Designing a minibinder against an HTH domain-containing protein

This site on an HTH (helix-turn-helix) domain-containing protein posed a problem of mixed chemistry. Its helices displayed leucine, methionine and phenylalanine among charged and polar groups, so a binder had to cover greasy surface without stranding groups that need water or a hydrogen-bond partner. All structures and binding outcomes here were computed, and none was measured.

Target sequence: MKTDRRLELLMMLFQADWVSADELAKEFDVTPKTIARDVQYLNDMGIPIHSKRGVSGGYKVDNEFKNINKKTSLKSQEEILKKVIGTDTVSEEQIEYMVNTVEKSLLESSKEWLSFEFKDSRTNQVIEELHSAILNEREIQIIVKGHEDVIGKPEKVVINDDSIFLKLESKNIRILNIDQIRVLR

Starting binder, 67 residues: NRILNFALQMLLQAAQEKDLENKARYIGIARFALDYAEEEGTADPKQVKFLKKFLKAVIKKYERQAQ

The predicted pose of the binder on its target:
């Protein structure tokens, strides 16, 4: 099966600053005019690729669009893929929750490694309390709907193909649904 | 798989992107990469299926925000 040259070219541009047209032509064993057509195709898709004329002409994806510096504030994509293997059992609601969680993750400070904001104030409050307790290694009291109150030190939030869990250090690993959690403290 | 890693990176960018025009662009790139990964057939089918569900959810969110 043929590798799509245009996708490979785009991936190279995302990893580099400026790449000369001659370098790209040599890499893919095509003419610089063929590279220019590929870049035009990508531009037509809406991808902001800048071109530079002259002796050292080349191409670059717009720096703001690459968003390279924000990439390092997220965990490895490989860690996410490992955690969500077995997708046949992941519900559409769980996926929507994950998308909303990522959407609200704006990490601008070295003090914060992960932050979530949702339009639902109750969910935001639960997430913020868990985030704070994990970072500060603080015990919290958790009300789980239909069960006795749980006291423990939250260790991490675990996402797998079926559920979202809260791991508590002082207790066995618990299966919790965030919708059913209220944090008191 | 570097194609799936690239697609996931684009989906994560799309999910957190506030500018709707750029969000649509990241979505387009993610779809481009996932369609290629599925056609090539070398990527783990479970990971491809999961990322396509992720893409669908991001698109659904984008469409609500664009209205």
């Amino acid at each position: 099966m043929k590798t799509d040259r245009r996708l490979e070219l785009l991936m190279m541009l995302f990893q580099a600053d400026w790449v000369s047209a001659d370098e790209l032509a040599k890499e893919f064993d095509v003419t610089p005019k063929t590279i220019a057509r590929d870049v035009q195709y990508l531009n037509d898709m809406g991808i902001p690729i800048h071109s530079k004329r002259g002796v050292s002409g080349g191409y670059k994806v717009d720096n703001e669009f690459k968003n390279i510096n924000k990439k390092t504030s997220l965990k490895s994509q490989e860690e996410i893929l490992k955690k969500v293997i077995g997708t046949d059992t992941v519900s559409e609601e769980q996926i929507e929750y994950m998308v909303n969680t990522v959407e609200k993750s704006l990490l601008e400070s070295s003090k914060e490694w992960l932050s979530f904001e949702f339009k639902d104030s109750r969910t935001n409050q639960v997430i913020e309390e868990l985030h704070s307790a994990i970072l500060n290694e603080r015990e919290i009291q958790i009300i789980v709907k239909g069960h006795e109150d749980v006291i423990g030190k939250p260790e991490k939030v675990v996402i797998n193909d079926d559920s979202i869990f809260l791991k508590l250090e002082s207790k066995n690993i618990r299966i919790l649904n965030i919708d059913q959690i209220r944090v008191l403290r | 798989n570097r194609i799936l890693n690239f697609a996931l990176q684009m989906l994560l960018q799309a999910a957190q992107e506030k500018d709707l025009e750029n969000k649509a662009r990241y979505i387009g790139i993610a779809r481009f990469a996932l369609d290629y990964a599925e056609e090539e057939g070398t990527a783990d089918p479970k990971q491809v299926k999961f990322l396509k569900k992720f893409l669908k959810a991001v698109i659904k969110k984008y469409e609500r925000q664009a209205q």

In the starting model, binder F6 and M10 on helix 1 and I29 on helix 2 gathered around target F14. Binder F32 and Y36 met target L7, while F50 on helix 3 touched target M98. Each trial made swaps in the baseline, the best design so far. Residues below are the binder's unless marked as the target's.

Trial 1 evaluated I29A+E40L+K61M, which was predicted to bind far more weakly than the baseline. I29 had rested against target L10, F14, I47 and F65, whereas E40 and K61 contributed little contact. Alanine plausibly left that hydrophobic patch unfilled, but the variant could not be placed reliably.

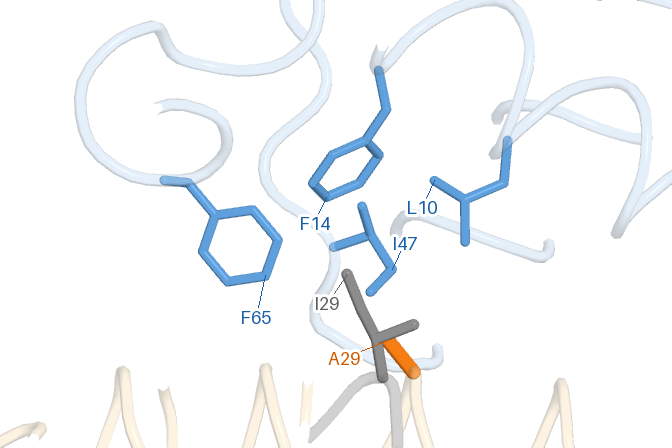
I29A beside target L10, F14, I47 and F65, with the old side chain gray, the new one orange and target residues blue. The close-ups each come from a single predicted structure, whose polar contacts are dashed; the discussion ignores those that don't recur across predictions.

Trial 2, N5D+I29L+A33L, gave what was probably a worse binder by prediction. D5 reached target L106 and L33 pressed on target L7, but F6 and F32 lost that leucine. L29 kept target L10 and I47 while losing target F14 and F65. Leucine branches farther from the backbone than isoleucine, so equal size need not mean equal fit.

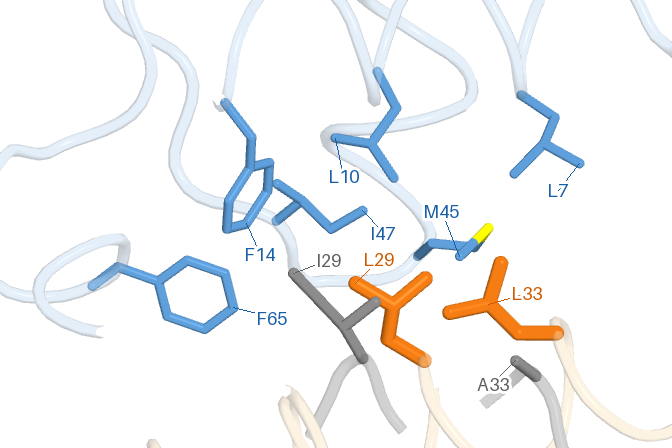
I29L and A33L with target L7, L10, F14, I47 and F65.

In trial 3, predicted affinity for Q16D+F32L+K49S stayed about the same, and the baseline was kept. F32 had covered target R6, L7 and M45, while L32 only grazed target T3 and L7. The binder shifted, bringing D16 to target I80 and L8 to target M98 and T101, which may have offset the missing ring.

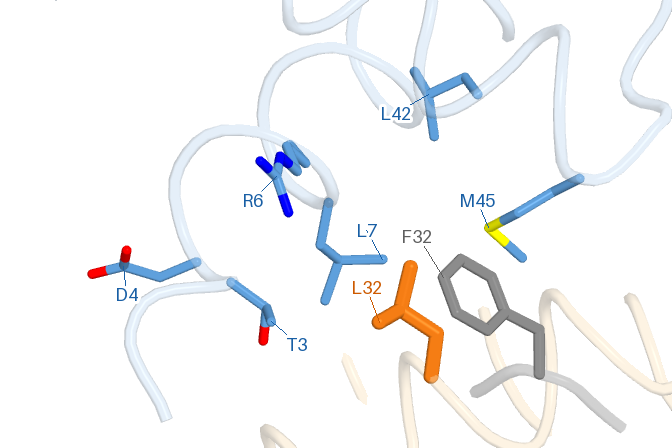
F32L with target T3, R6, L7 and M45.

Trial 4 tested Q9Y+A15G+Y36F, and modelled binding was far weaker. Y36 had lain against target T3, D4 and L7, while Q9 and A15 were scarcely involved. No dependable pose emerged to explain the loss, though flexible glycine could have destabilized helix 1.

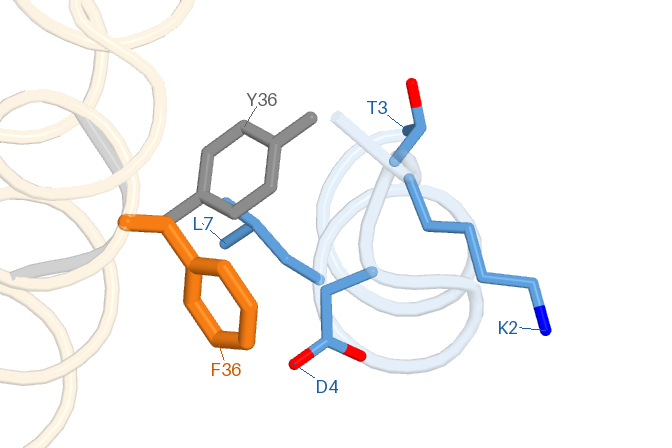
Y36F laid onto the earlier pose, near target T3, D4 and L7.

Trial 5, Q9N+L12E+L51F, was expected to be a far worse binder. L12 had contacted target I80, Q9 had brushed target Q77, and L51 had no regular partner. The new pose was uncertain, but putting a carboxylate against isoleucine would plausibly strip away its water without compensation.

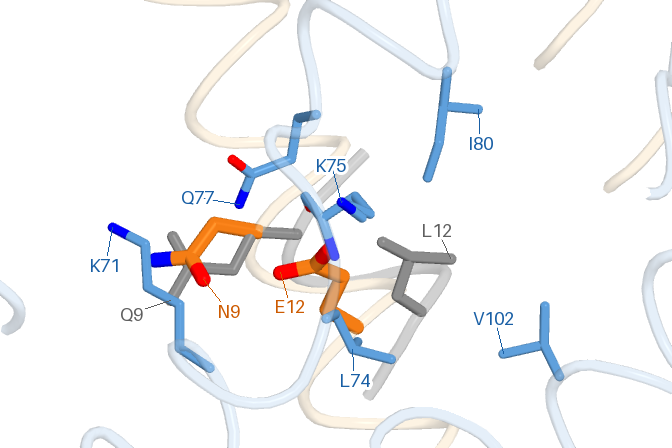
L12E and Q9N laid onto the earlier pose, near target Q77 and I80.

In trial 6, predicted affinity for Y26L+Y36F+K53D went down. L26 still touched target F65 but could not form tyrosine's hydrogen bond to that residue's backbone. F36 preserved the old packing, and D53 lost only a glancing contact with target V90. The missing bond was a reasonable suspect, although Q13 picked up one to the same backbone.

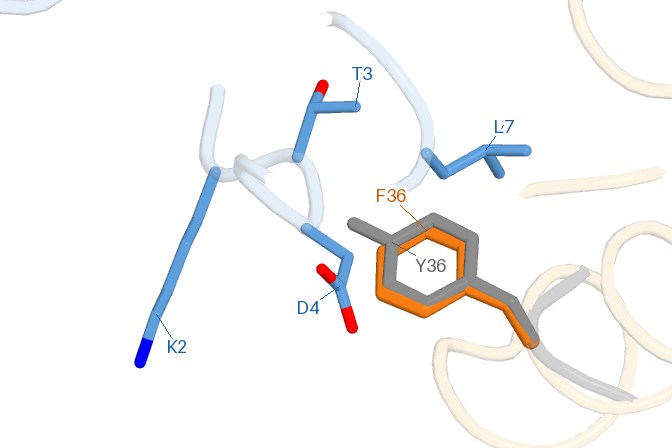
Y36F near target T3, D4 and L7, with the old binder laid onto the new pose.

Trial 7 evaluated R25K+I29T+E40M, computed to bind more weakly than the baseline. R25 had hydrogen-bonded to the backbone of target G46, which the shorter lysine might not reach. Threonine kept isoleucine's branching but brought a hydroxyl to a nonpolar patch. Without a trustworthy pose, both explanations remained conjecture.

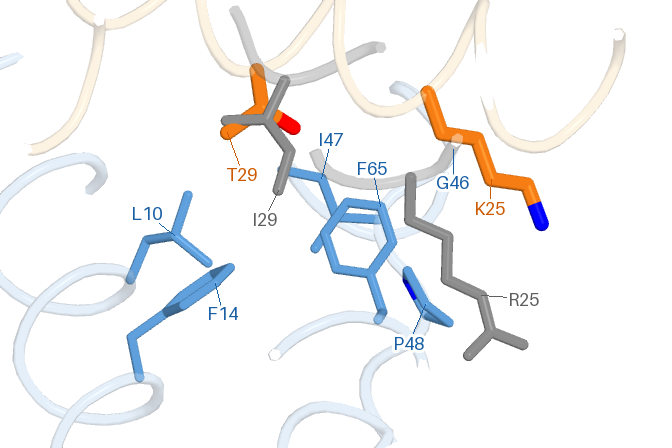
I29T and R25K with target L10, F14, G46, I47 and F65.

Trial 8, Q9W+K18Y+K53W, was probably a worse binder, according to the prediction. Two marginal positions gained partners, W9 meeting target F14 and W53 meeting target I85 and V90, while Y18 stayed clear. However, the binder moved and L12 left target I80. The large rings may have displaced an existing fit while making their own contacts.

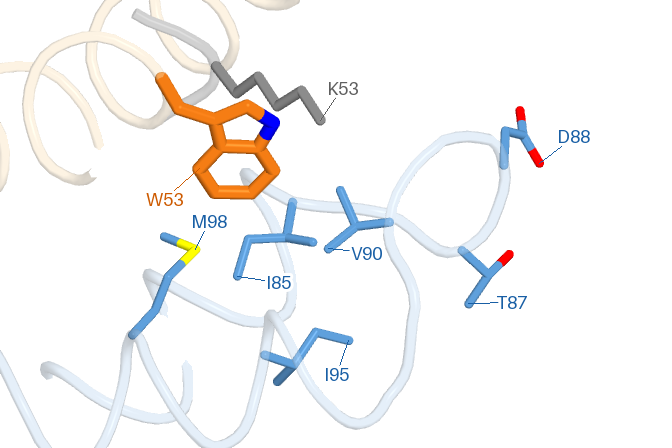
K53W with target I85, V90 and M98.

In trial 9, predicted affinity for Y26A+K61M+Q65I fell. M61 found target V84, I65 found no partner, and the pose shifted. As in trial 6, position 26 still touched target F65 but lost its hydrogen bond, and I3 left target M11. The repetition suggested a role for the tyrosine without isolating it.

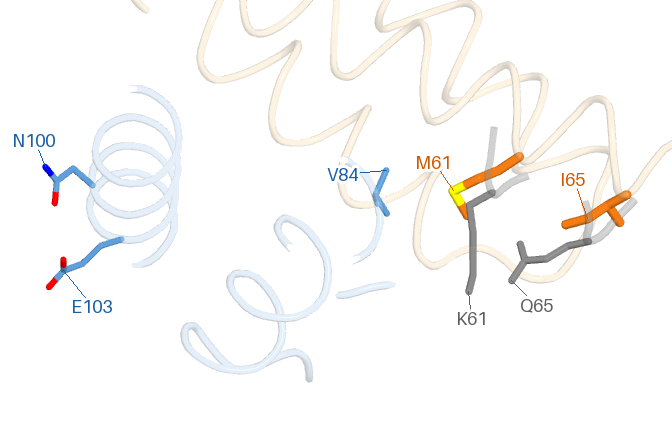
K61M and Q65I with target V84, N100 and E103.

Trial 10 tested Y26F+F32N+K56Y, which was predicted to bind far more weakly. The swaps removed the hydroxyl at position 26 and replaced the ring covering target R6, L7 and M45 with a small polar amide. Either could have mattered, but the variant had no reliable placement to inspect.

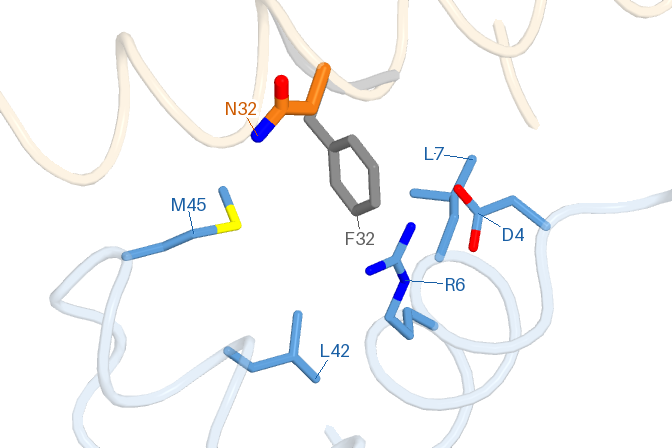
F32N laid onto the earlier pose, near target R6, L7 and M45.

Trial 11, R25H+F32R+F50L, was expected to be a worse binder. It altered residues that had contacted target G46, R6 and M98, respectively, and its own contacts could not be established. Arginine at position 32 might have been repelled by target R6 and poorly accommodated by the neighboring nonpolar side chains.

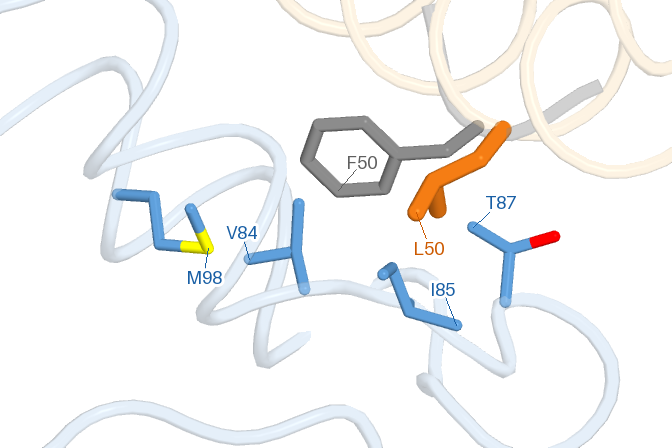
F50L laid onto the earlier pose, near target V84, I85 and M98.

In trial 12, predicted affinity for N5Q+Q13N+F32W rose sharply, and this variant replaced the starting design as the baseline. W32 retained target R6, L7 and M45 and added target L42, suggesting that the larger ring filled the patch more completely. Where N5 had no steady partner, the longer Q5 hydrogen-bonded to target S105 and the backbone of target V102. N13 preserved the bond to target N67. The credit could not be divided among these swaps.

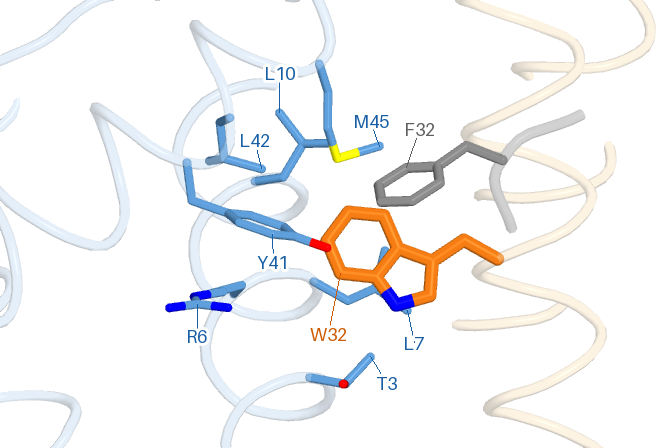
F32W with target R6, L7, Y41, L42 and M45.

Trial 13 evaluated L8I+I29V+W32F, modelled as binding far more weakly than the new baseline. Returning to phenylalanine gave up target L42, and the smaller V29 gave up target F65. In a shifted pose, position 8 moved from target V102 and E103 to target L81. This was consistent with helix 2 needing enough bulk to reach across its patches.

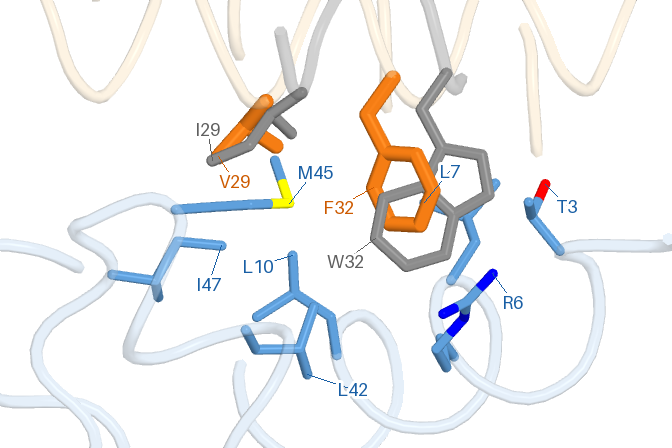
W32F and I29V with target L7, L10, L42, M45 and I47.

Trial 14, N1L+R2K+F54V, was probably neutral for predicted binding and was not carried forward. K2 lost arginine's salt bridge to target E8, despite having the same charge. V54 kept target L81 and I85 but lost target V84. New contacts, including L1 with target S105 and F50 with target I85, may have compensated.

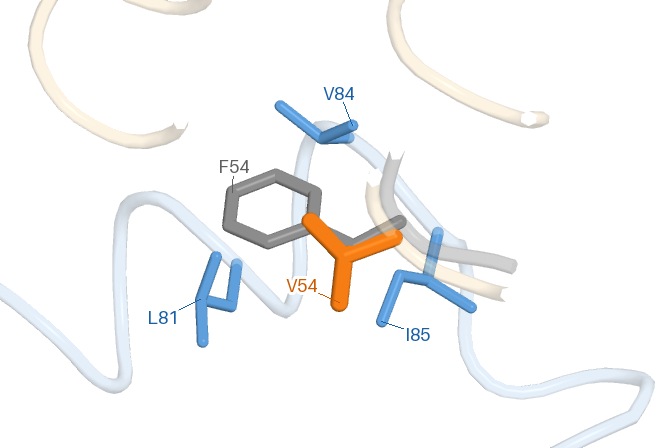
F54V with target L81, V84 and I85.

In trial 15, predicted affinity for L8Y+Y36E+K61R went up, making this the baseline. Y8 kept contact with target V102 and added a hydrogen bond to target Q77, pairing a nonpolar ring with a polar tip. E36 stayed against target L7 and exchanged a hydrogen bond to target E8 for one to the backbone of target D4. R61 traded a backbone bond at target K83 for packing against target V84. Both E36 and R61 sat near like charges, target D4 and K83, a cost that the combined gains apparently outweighed.

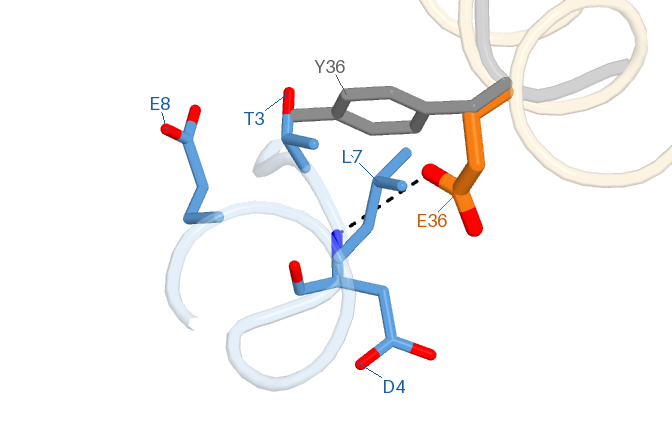
Y36E with target T3, D4, L7 and E8.

Trial 16 tested Q5E+A15Q+Q47E, and computed binding was weaker. E5 added hydrogen bonds to target S105 and L106, Q15 lay more closely against target I80 and V84, and position 47 moved from target V102 to target M98. These contacts did not explain the decline, though partly burying new negative charges might have been costly.

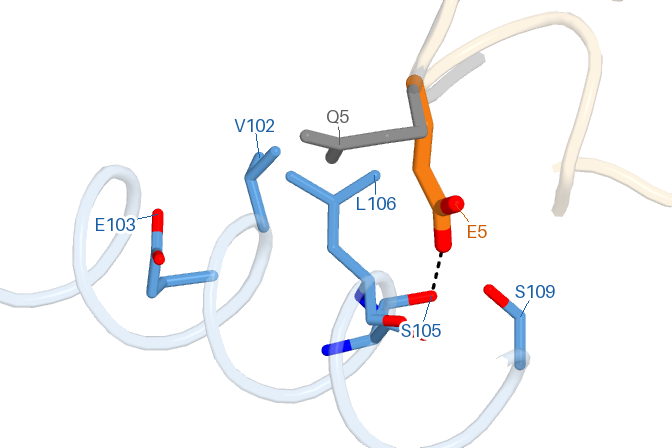
Q5E with target V102, E103, S105 and L106.

Trial 17, I3N+N13T+K53Y, was expected to be a worse binder. N3 hydrogen-bonded to target T3 but abandoned target M11, T13 lost the bond to target N67, and R2 lost its salt bridge. Y53 reached target I85 and V90, as tryptophan had in trial 8, yet this apparently could not repay the losses on helix 1.

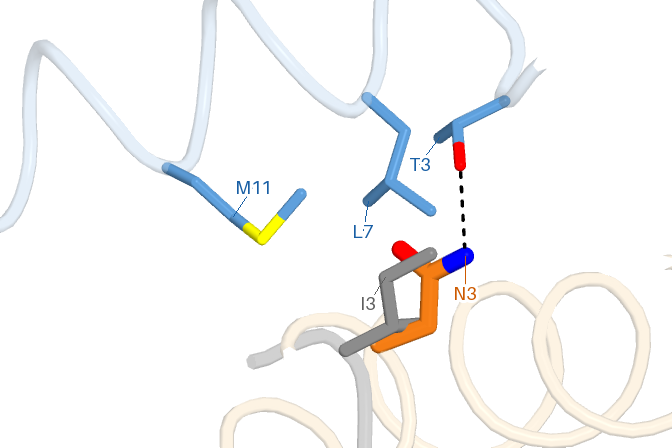
I3N with target T3, L7 and M11.

In trial 18, predicted affinity for Y8F+M10R+A33V dropped steeply. F8 made broader contact but could not hydrogen-bond to target Q77. R10 still met target F14, now bringing a charge to that greasy surface, and V33 still met target L7. Meanwhile F6 lost target L7 and N13 lost its bond to target N67. Missing hydrogen bonds, buried charge and crowding were all plausible causes.

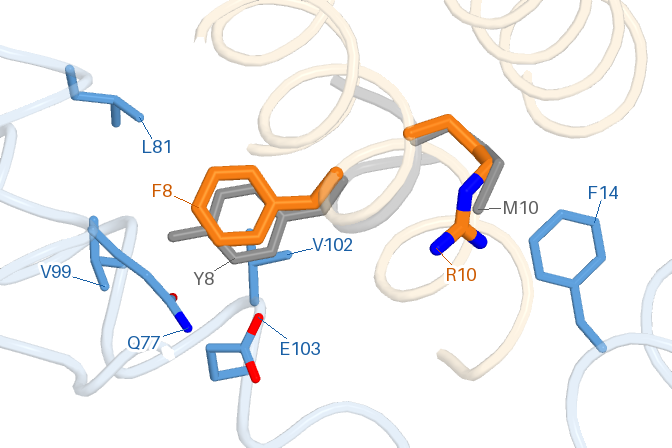
Y8F and M10R with target F14, Q77, L81 and V102.

The best design came from trial 15. It carried N5Q+L8Y+Q13N+F32W+Y36E+K61R, had a confidently modelled interface, and was predicted to bind far better than the start.

Final sequence: NRILQFAYQMLLNAAQEKDLENKARYIGIARWALDEAEEEGTADPKQVKFLKKFLKAVIKRYERQAQ

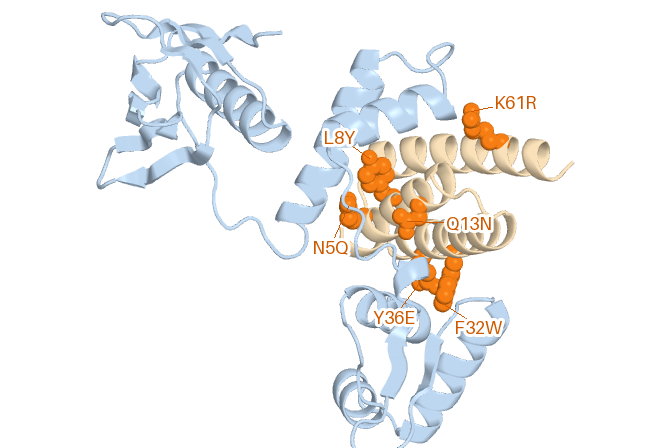
The final complex, with the target pale blue, the binder pale orange and side chains that differ from the start as orange spheres.

The predictions favored a closely fitted hydrophobic center: F6 and M10 against target F14, isoleucine at 29 against target L10, I47 and F65, and tryptophan at 32 spanning target L7, L42 and M45. Nonpolar L12, F50 and F54 extended the interface over target I80, L81, V84 and I85. Around these, the favored designs placed polar groups with suitable reach: R25 and Y26 to the target backbone, tyrosine at 8 to target Q77, an amide at 13 to target N67, and E36 to the backbone of target D4.

The predictions disfavored variants that shrank or reshaped I29, replaced Y26, enlarged A33, or put polar or charged side chains at positions 3, 10, 12 or 32. Because swaps always came in groups, each preference remained an inference. Added contacts alone were a poor guide, and the predicted gains came when new packing and hydrogen bonds left the central fit largely intact.